# A minibinder against the co-chaperonin GroES

The binder covers a surface of GroES made up of the N-terminal segment, neighbouring β-strands and a short turn, mixing hydrophobic side chains, charged groups and exposed backbone. The binder has 88 residues and meets this surface mainly through its second and third helices.

Target sequence: MKLRPLHDRVVIRRSEEETKTAGGIVLPGSAAEKPNRGEVVAVGTGRVLDNGEVRALAVKVGDKVVFGPYSGSNTVKVDGEDLLVMSENEILAVVEA

Starting binder: MEELYRRGMRTFDRHAREEGLAPLARRWRAEFEEYYREAREALREDPNPDVEEFYYQQMKDFLTRHTRVFRRLLERERERRRAAGGHQ

Computed backbone of the complex, before any changes:
């Protein structure tokens, strides 16, 4: 099943925890935190502006992104997988390969 | 979700009565209706609360945002008429 968000919403598959952190030196307190990173799997059609025009989103399907530390609470379980739903505004950066 | 859909359709029908903005209201109505149909088909495929909540929130946001934008456009149209119609 494919979820289609609207407006400035995006659907993100969260990345698994970094193997470097898990396989490297274990640091107290922060080494096992869930990453605030993921891959965009669906995007809305764009933000409807006050003049009625639609501004396309800056991210696209397939982008690897970093999102805000509090942006991981809105999940949707699809086909046994938890996906994140958030506004484009909650995306801090696109990670370049 | 059906009750939100019916409210949204009534809202867009009301907006479509505003001369000058009716085509926009009809377009948004059609988009909202198509999305609702898509949501119902998705829930037939996967009838779970998370999917239903996802679609409900998208529809709610659609209605809220398009109503706000419509109000702003209507205010600008009325301001334009007053500025131009001071001699009409």
């Amino acid at each position: 099943m494919k979820l289609r968000p609207l407006h400035d919403r995006v659907v993100i598959r969260r990345s698994e925890e970094e193997t470097k952190t898990a396989g490297g030196i274990v640091l107290p307190g922060s080494a096992a935190e869930k990453p605030n990173r993921g891959e965009v799997v669906a995007v809305g059609t764009g933000r409807v502006l006050d003049n009625g025009e639609v501004r396309a989103l800056a991210v696209k399907v397939g982008d690897k992104v970093v999102f805000g530390p509090y942006s991981g609470s809105n999940t949707v379980k699809v086909d046994g997988e938890d996906l994140l739903v958030m506004s484009e505004n909650e995306i801090l950066a696109v990670v370049e390969a | 979700m059906e009750e939100l859909y019916r409210r949204g359709m009534r809202t867009f029908d009301r907006h479509a009565r505003e001369e000058g903005l009716a085509p926009l209201a009809r377009r948004w109505r059609a988009e909202f209706e198509e999305y609702y149909r898509e949501a119902r088909e998705a829930l037939r495929e996967d009838p779970n609360p998370d999917v239903e909540e996802f679609y409900y929130q998208q529809m709610k946001d659609f209605l809220t945002r398009h109503t706000r934008v419509f109000r702003r456009l209507l205010e600008r149209e009325r301001e334009r008429r007053r500025a131009a119609g001071g001699h009409q």

All structures and outcomes here are computed, with no binding measurements behind them. Mutations are always in the binder, and each mutant is made from, and compared with, the working design, meaning the best one so far.

## Along the target's N-terminal segment

Y35M/L73R brings a large predicted loss, and the complex cannot be modelled reliably. Binder Tyr35 lies against target Arg4 and Leu6 and hydrogen-bonds to the Arg4 backbone, which methionine's side chain cannot do. Arginine also puts a charge where binder Leu73 meets target Asn51. Either mutation could be responsible.

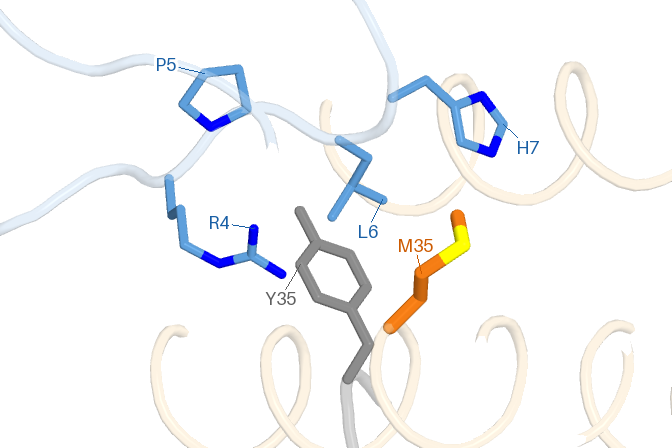
Y35M near target Arg4 and Leu6, with the old side chain gray, the new one orange and target residues blue. Here and below, any dashes link polar atoms that lie close in one sampled model; the text goes by what most predictions agree on, which may be fewer bonds.

F54L/F62Y is expected to be a weaker binder. Binder Phe54 spans target Leu3, Arg4, Pro5, Val76 and Val85; leucine reaches Asn74 but gives up Arg4 and Pro5. Binder Tyr62 keeps phenylalanine's contacts with target Leu6 and His7, so poorer filling at 54 is a plausible cause.

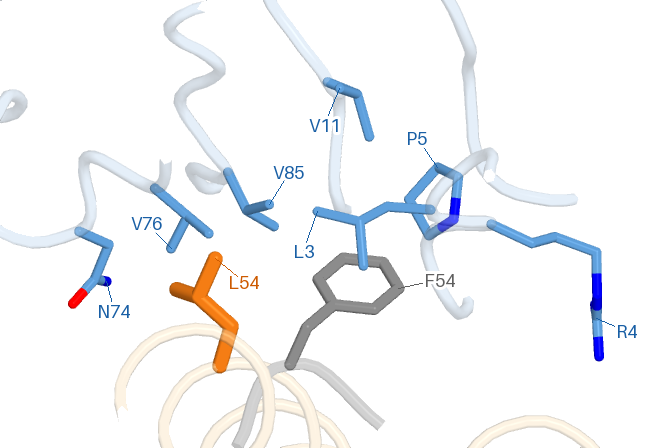
F54L among target Leu3, Arg4, Pro5, Asn74, Val76 and Val85.

F54Y/D61N scores far below the working design, with no dependable binding pose. It adds a hydroxyl to a ring in largely hydrophobic surroundings and removes the charge that pairs binder Asp61 with target Arg9. Both could be costly.

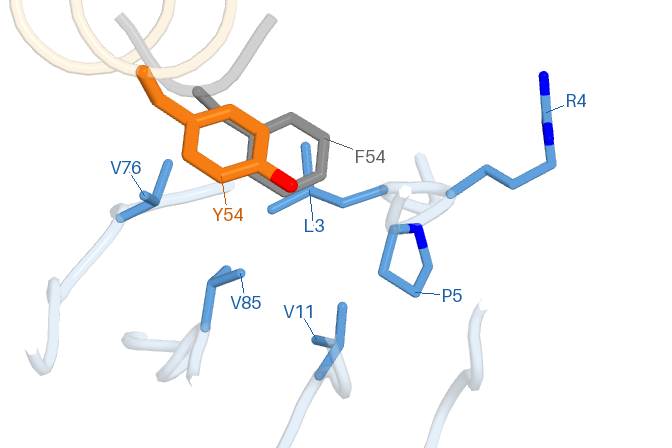
F54Y with target Leu3, Pro5, Val76 and Val85.

For Q58N/D61E, the predicted effect is negative. Binder Asn58, though shorter than glutamine, still touches target Leu6 and hydrogen-bonds to its backbone. Binder Glu61 rests against target Arg9 without aspartate's salt bridge, which may contribute.

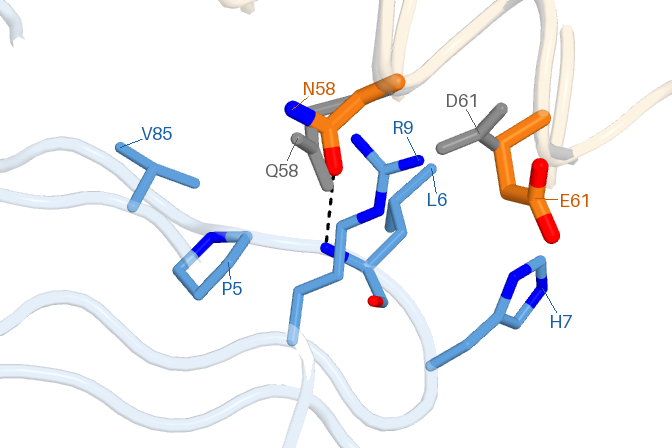
Q58N/D61E beside target Leu6, His7 and Arg9.

## The two ends of the interface

E38K/L73I is expected to be a much weaker binder. In helix 2, Glu38 forms a salt bridge with target Arg4; lysine turns that attraction into a likely repulsion. Binder Ile73 still meets target Asn51, but contacts with target Met1 and Val48 disappear as others form elsewhere.

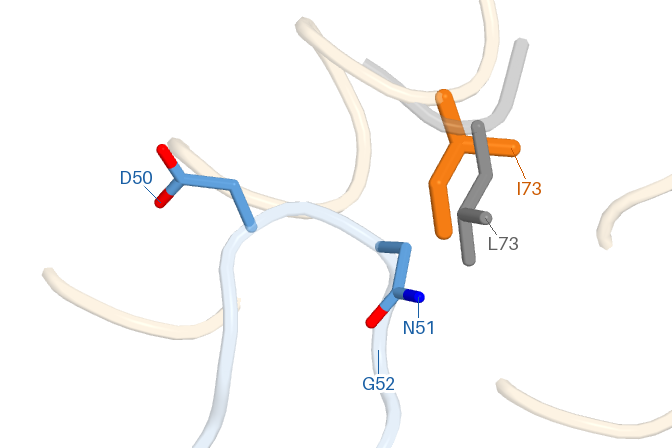
L73I next to target Asp50, Asn51 and Gly52.

E45K/L73V gives a predicted loss. Binder Glu45 only grazes target Met1, and lysine finds no lasting partner, while binder Val73 keeps leucine's contact with target Asn51. The contacts offer no clear explanation.

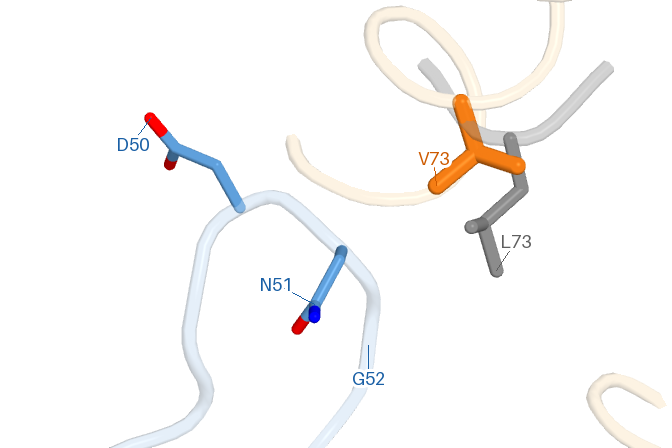
L73V beside target Asp50, Asn51 and Gly52.

D50E/R76Y scores below the working design. Binder Glu50 preserves aspartate's hydrogen bond to the target Lys77 backbone but leans on Lys77 instead of Val76. Tyrosine loses binder Arg76's contact with target Asn51 and its hydrogen bond to the target Asp50 backbone, perhaps loosening that end of helix 3.

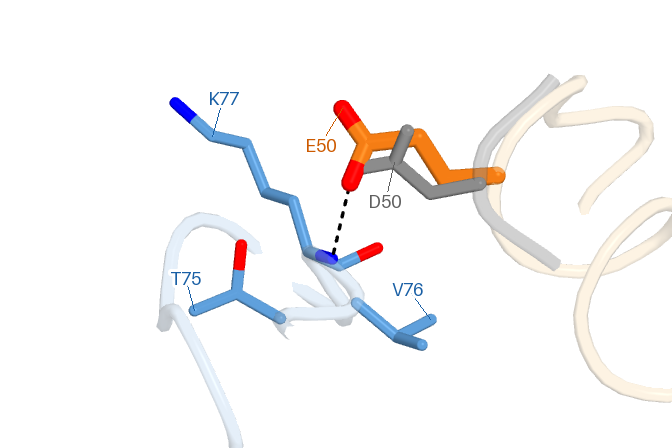
D50E alongside target Thr75, Val76 and Lys77.

V69A/R76M produces a large predicted loss and no trustworthy model of the complex. Binder Val69 sits against target Val48, Leu49 and Asp50, which alanine may be too small to cover. Methionine cannot reproduce binder Arg76's hydrogen bond, so both mutations may weaken the hold on the same turn.

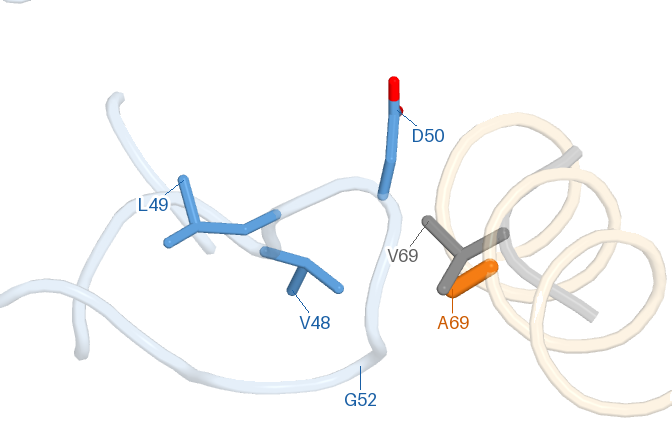
V69A facing target Val48, Leu49 and Asp50.

D46A/K60F is expected to be a stronger binder and becomes the working design. In the binder's loop, Asp46 touches target Met1 but lies near the like-charged target Asp79. Alanine removes that probable repulsion while only brushing Met1, and binder Val51 now reaches target Leu3. Position 60 has no lasting target contact with either residue, though an indirect contribution from Phe60 remains possible.

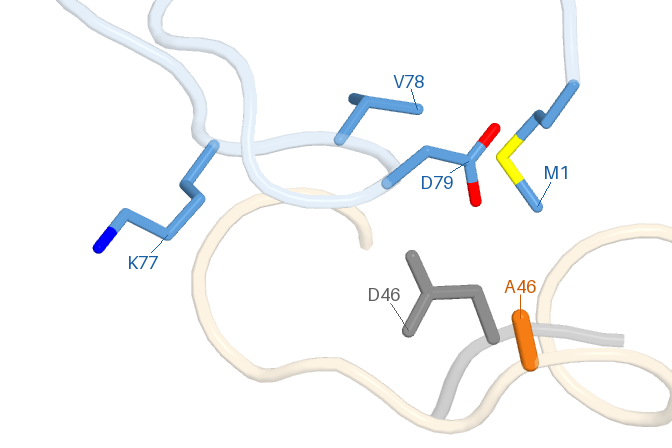
D46A near target Met1 and Asp79.

## Around the target's Met1, Arg4 and Arg9

With V51K/F62I, the predicted effect is strongly negative, and the binder's placement becomes uncertain. Binder Val51 nestles against target Met1 and Leu3, a hydrophobic spot probably ill suited to lysine's charge. Isoleucine also replaces the flat ring that binder Phe62 lays against target Leu6.

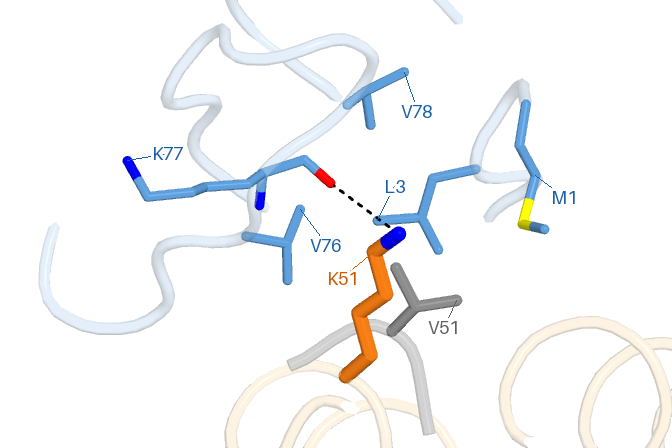
V51K with target Met1, Leu3 and Val78.

E38W/V51I scores far below the working design. Binder Trp38 touches target Arg4 but cannot form glutamate's salt bridge. Binder Ile51 trades target Met1 for Lys2 and Val78 while keeping Leu3, and binder Tyr55 gains hydrogen bonds to the target's backbone. These new contacts apparently fail to compensate for the lost charge pair or the rearrangement.

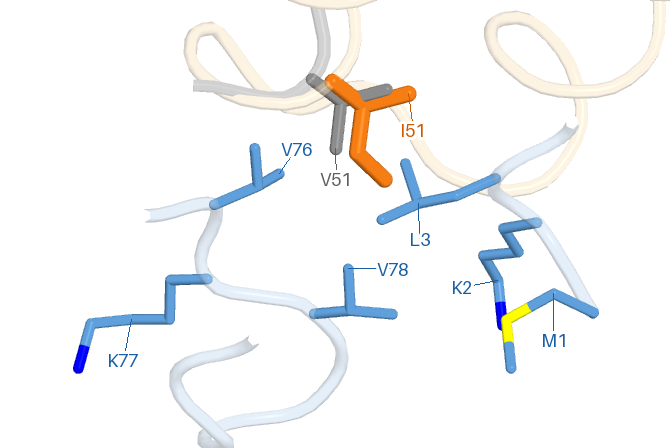
V51I among target Met1, Lys2, Leu3 and Val78.

E53R/D61E leaves predicted binding about the same and is not carried forward. Binder Arg53 adds a hydrogen bond to the target Thr75 backbone, where glutamate had no stable contact. Binder Glu61 keeps the salt bridge with target Arg9 this time, suggesting that glutamate can be tolerated here and that Q58N may have contributed to the earlier loss.

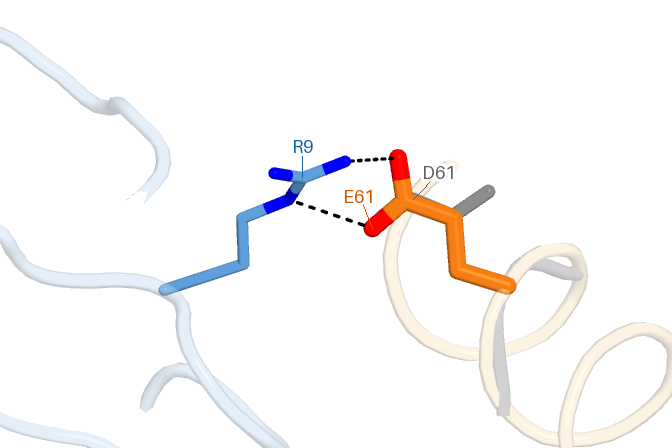
D61E opposite target Arg9.

D61E/F62E is expected to bind far more weakly, and no reliable pose emerges. A carboxylate replaces the binder ring resting on target Leu6, next to another acid at 61. Since D61E appeared in a neutral mutant, losing the hydrophobic Phe62 is the likelier cause.

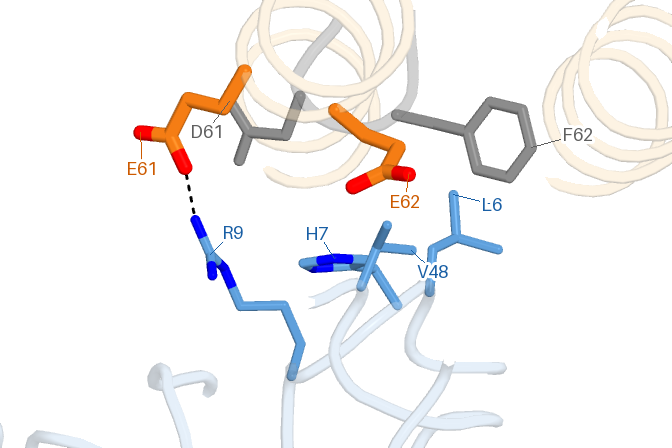
F62E/D61E near target Leu6, His7 and Arg9.

A large predicted loss follows E38R/V51N, again without a credible docked structure. Arginine reverses the charge facing target Arg4, and asparagine puts a polar amide against target Met1 and Leu3. Every mutant that removes binder Glu38 or Val51 has fared badly, though neither position changes alone.

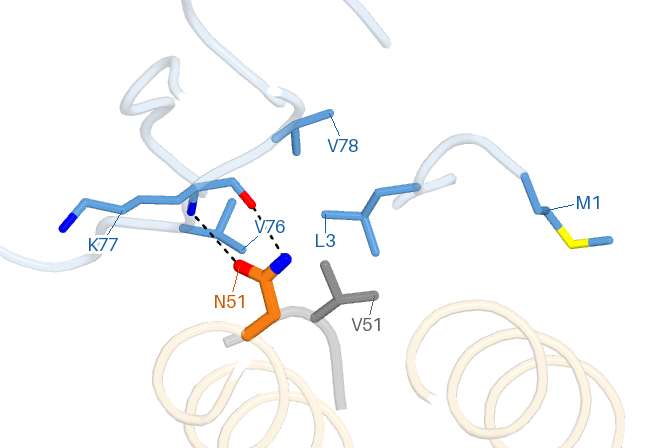
V51N beside target Met1, Leu3 and Val78.

A46H/N48L scores level with the working design, which stays unchanged. Binder His46 makes fuller contact with target Met1 than alanine does. However, leucine loses binder Asn48's hydrogen bond to the target Lys77 backbone, and binder Val51 slips off target Leu3. These effects may cancel, or each may be small.

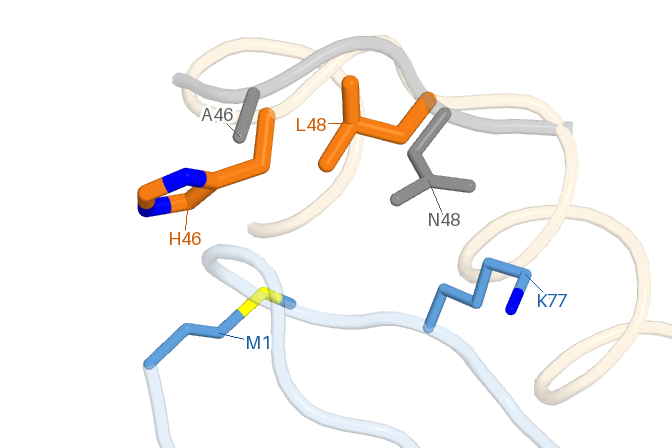
A46H/N48L with target Met1 and Lys77.

## The binding face of helix 3

The predicted effect of V69I/R76N is negative. Despite its extra carbon, binder Ile69 keeps only target Val48 and Asp50, losing Leu49. Binder Arg76 has just a glancing contact with target Asp50 and Asn51 in the working design, and the shorter asparagine loses even that.

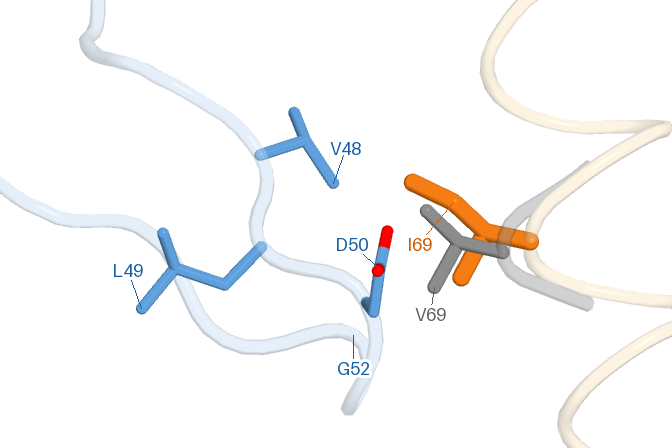
V69I against target Val48, Leu49 and Asp50.

F54Y/F62Y is expected to be a far weaker binder. Binder Tyr54 hydrogen-bonds to the target Arg4 backbone but no longer lies against Arg4 and Pro5, while binder Tyr62 touches target His7 as well as Leu6. Binder Asp50 loses its hold on target Val76 and Lys77, and binder Gln58 its packing against target Leu6. The hydroxyls may be nudging the helix out of place.

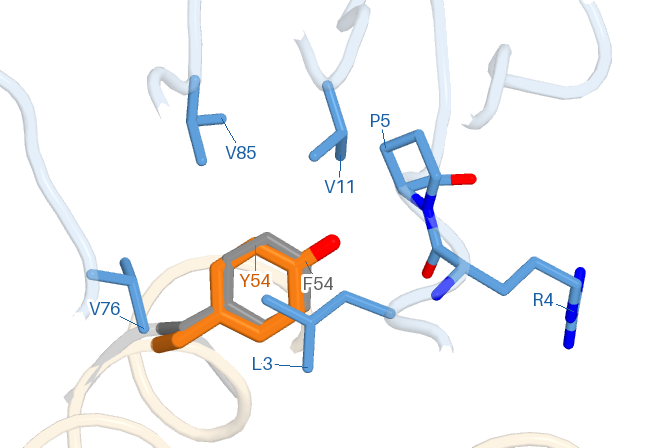
F54Y surrounded by target Leu3, Arg4, Pro5, Val76 and Val85.

D61P/R76K causes a large predicted loss. Proline gives up binder Asp61's salt bridge, scarcely reaching target Arg9, and probably distorts helix 3 because it lacks a backbone NH. Binder Lys76 makes no sustained contact, and binder Val69 loses target Val48.

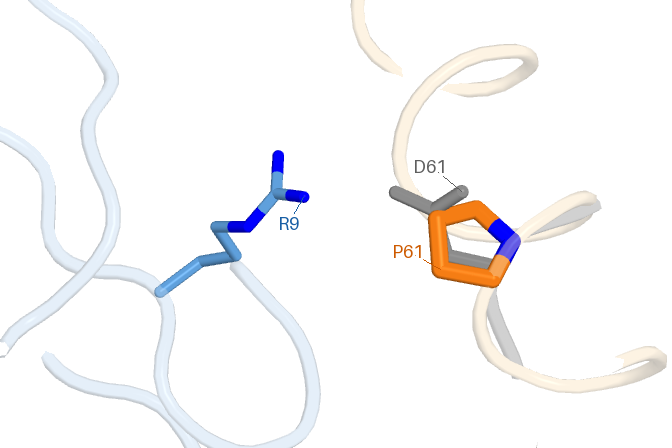
D61P near target Arg9.

D61E/R65I yields a predicted gain and becomes the working design. Binder Arg65 touches target His7 but sits near the positive target Arg9 and Arg47. Isoleucine keeps His7, adds target Val48 and removes the likely repulsion. Binder Glu61 only skims target His7 and Arg9, without a salt bridge, so R65I is the more plausible source, although it is not tested alone.

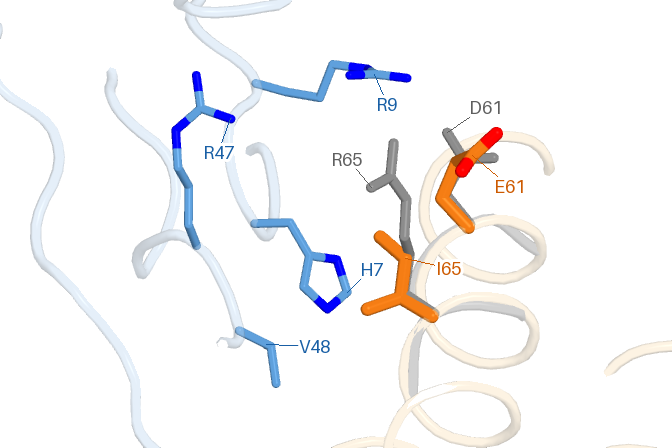
R65I/D61E with target His7, Arg9, Arg47 and Val48.

## The complete interface

The best design carries D46A/K60F/D61E/R65I. It is expected to bind much more strongly than the starting design, and its interface is modelled with confidence.

Final binder: MEELYRRGMRTFDRHAREEGLAPLARRWRAEFEEYYREAREALREAPNPDVEEFYYQQMFEFLTIHTRVFRRLLERERERRRAAGGHQ

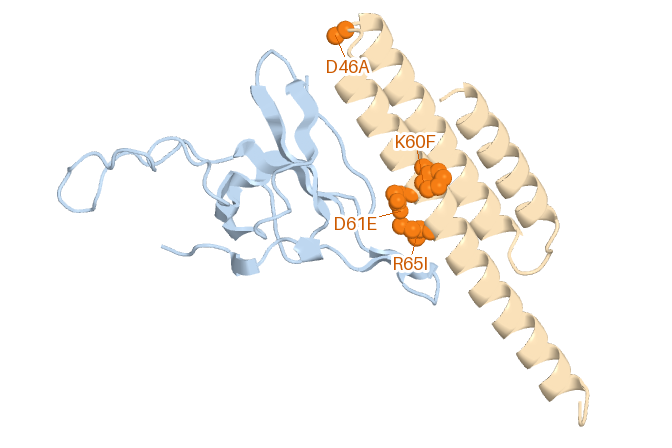
The whole final complex, with the target pale blue, the binder pale orange and side chains that differ from the start as orange spheres.

Because the mutations come in pairs, preferences at single positions are inferences. The predictions favor a hydrophobic core on the binder: Phe54 against target Leu3, Pro5, Val76 and Val85, Phe62 against Leu6, and compact valines at 51 and 69 against Met1/Leu3 and Val48 respectively. Around it, they favor an acid at binder position 38 facing target Arg4 and Leu73 beside target Asn51. They also favor keeping hydrogen bonds to the target's backbone: binder Tyr35 to Arg4, Gln58 to Leu6, Asp50 to Lys77 and Arg76 to Asp50.

Like charges appear best removed, with an uncharged residue at binder position 46 near target Asp79 and a hydrophobic one at 65 near target Arg9 and Arg47. The salt bridge from binder position 61 seems dispensable in that setting. The predictions argue against positive charge opposite target Arg4, polar or charged groups in the hydrophobic core, and proline within helix 3.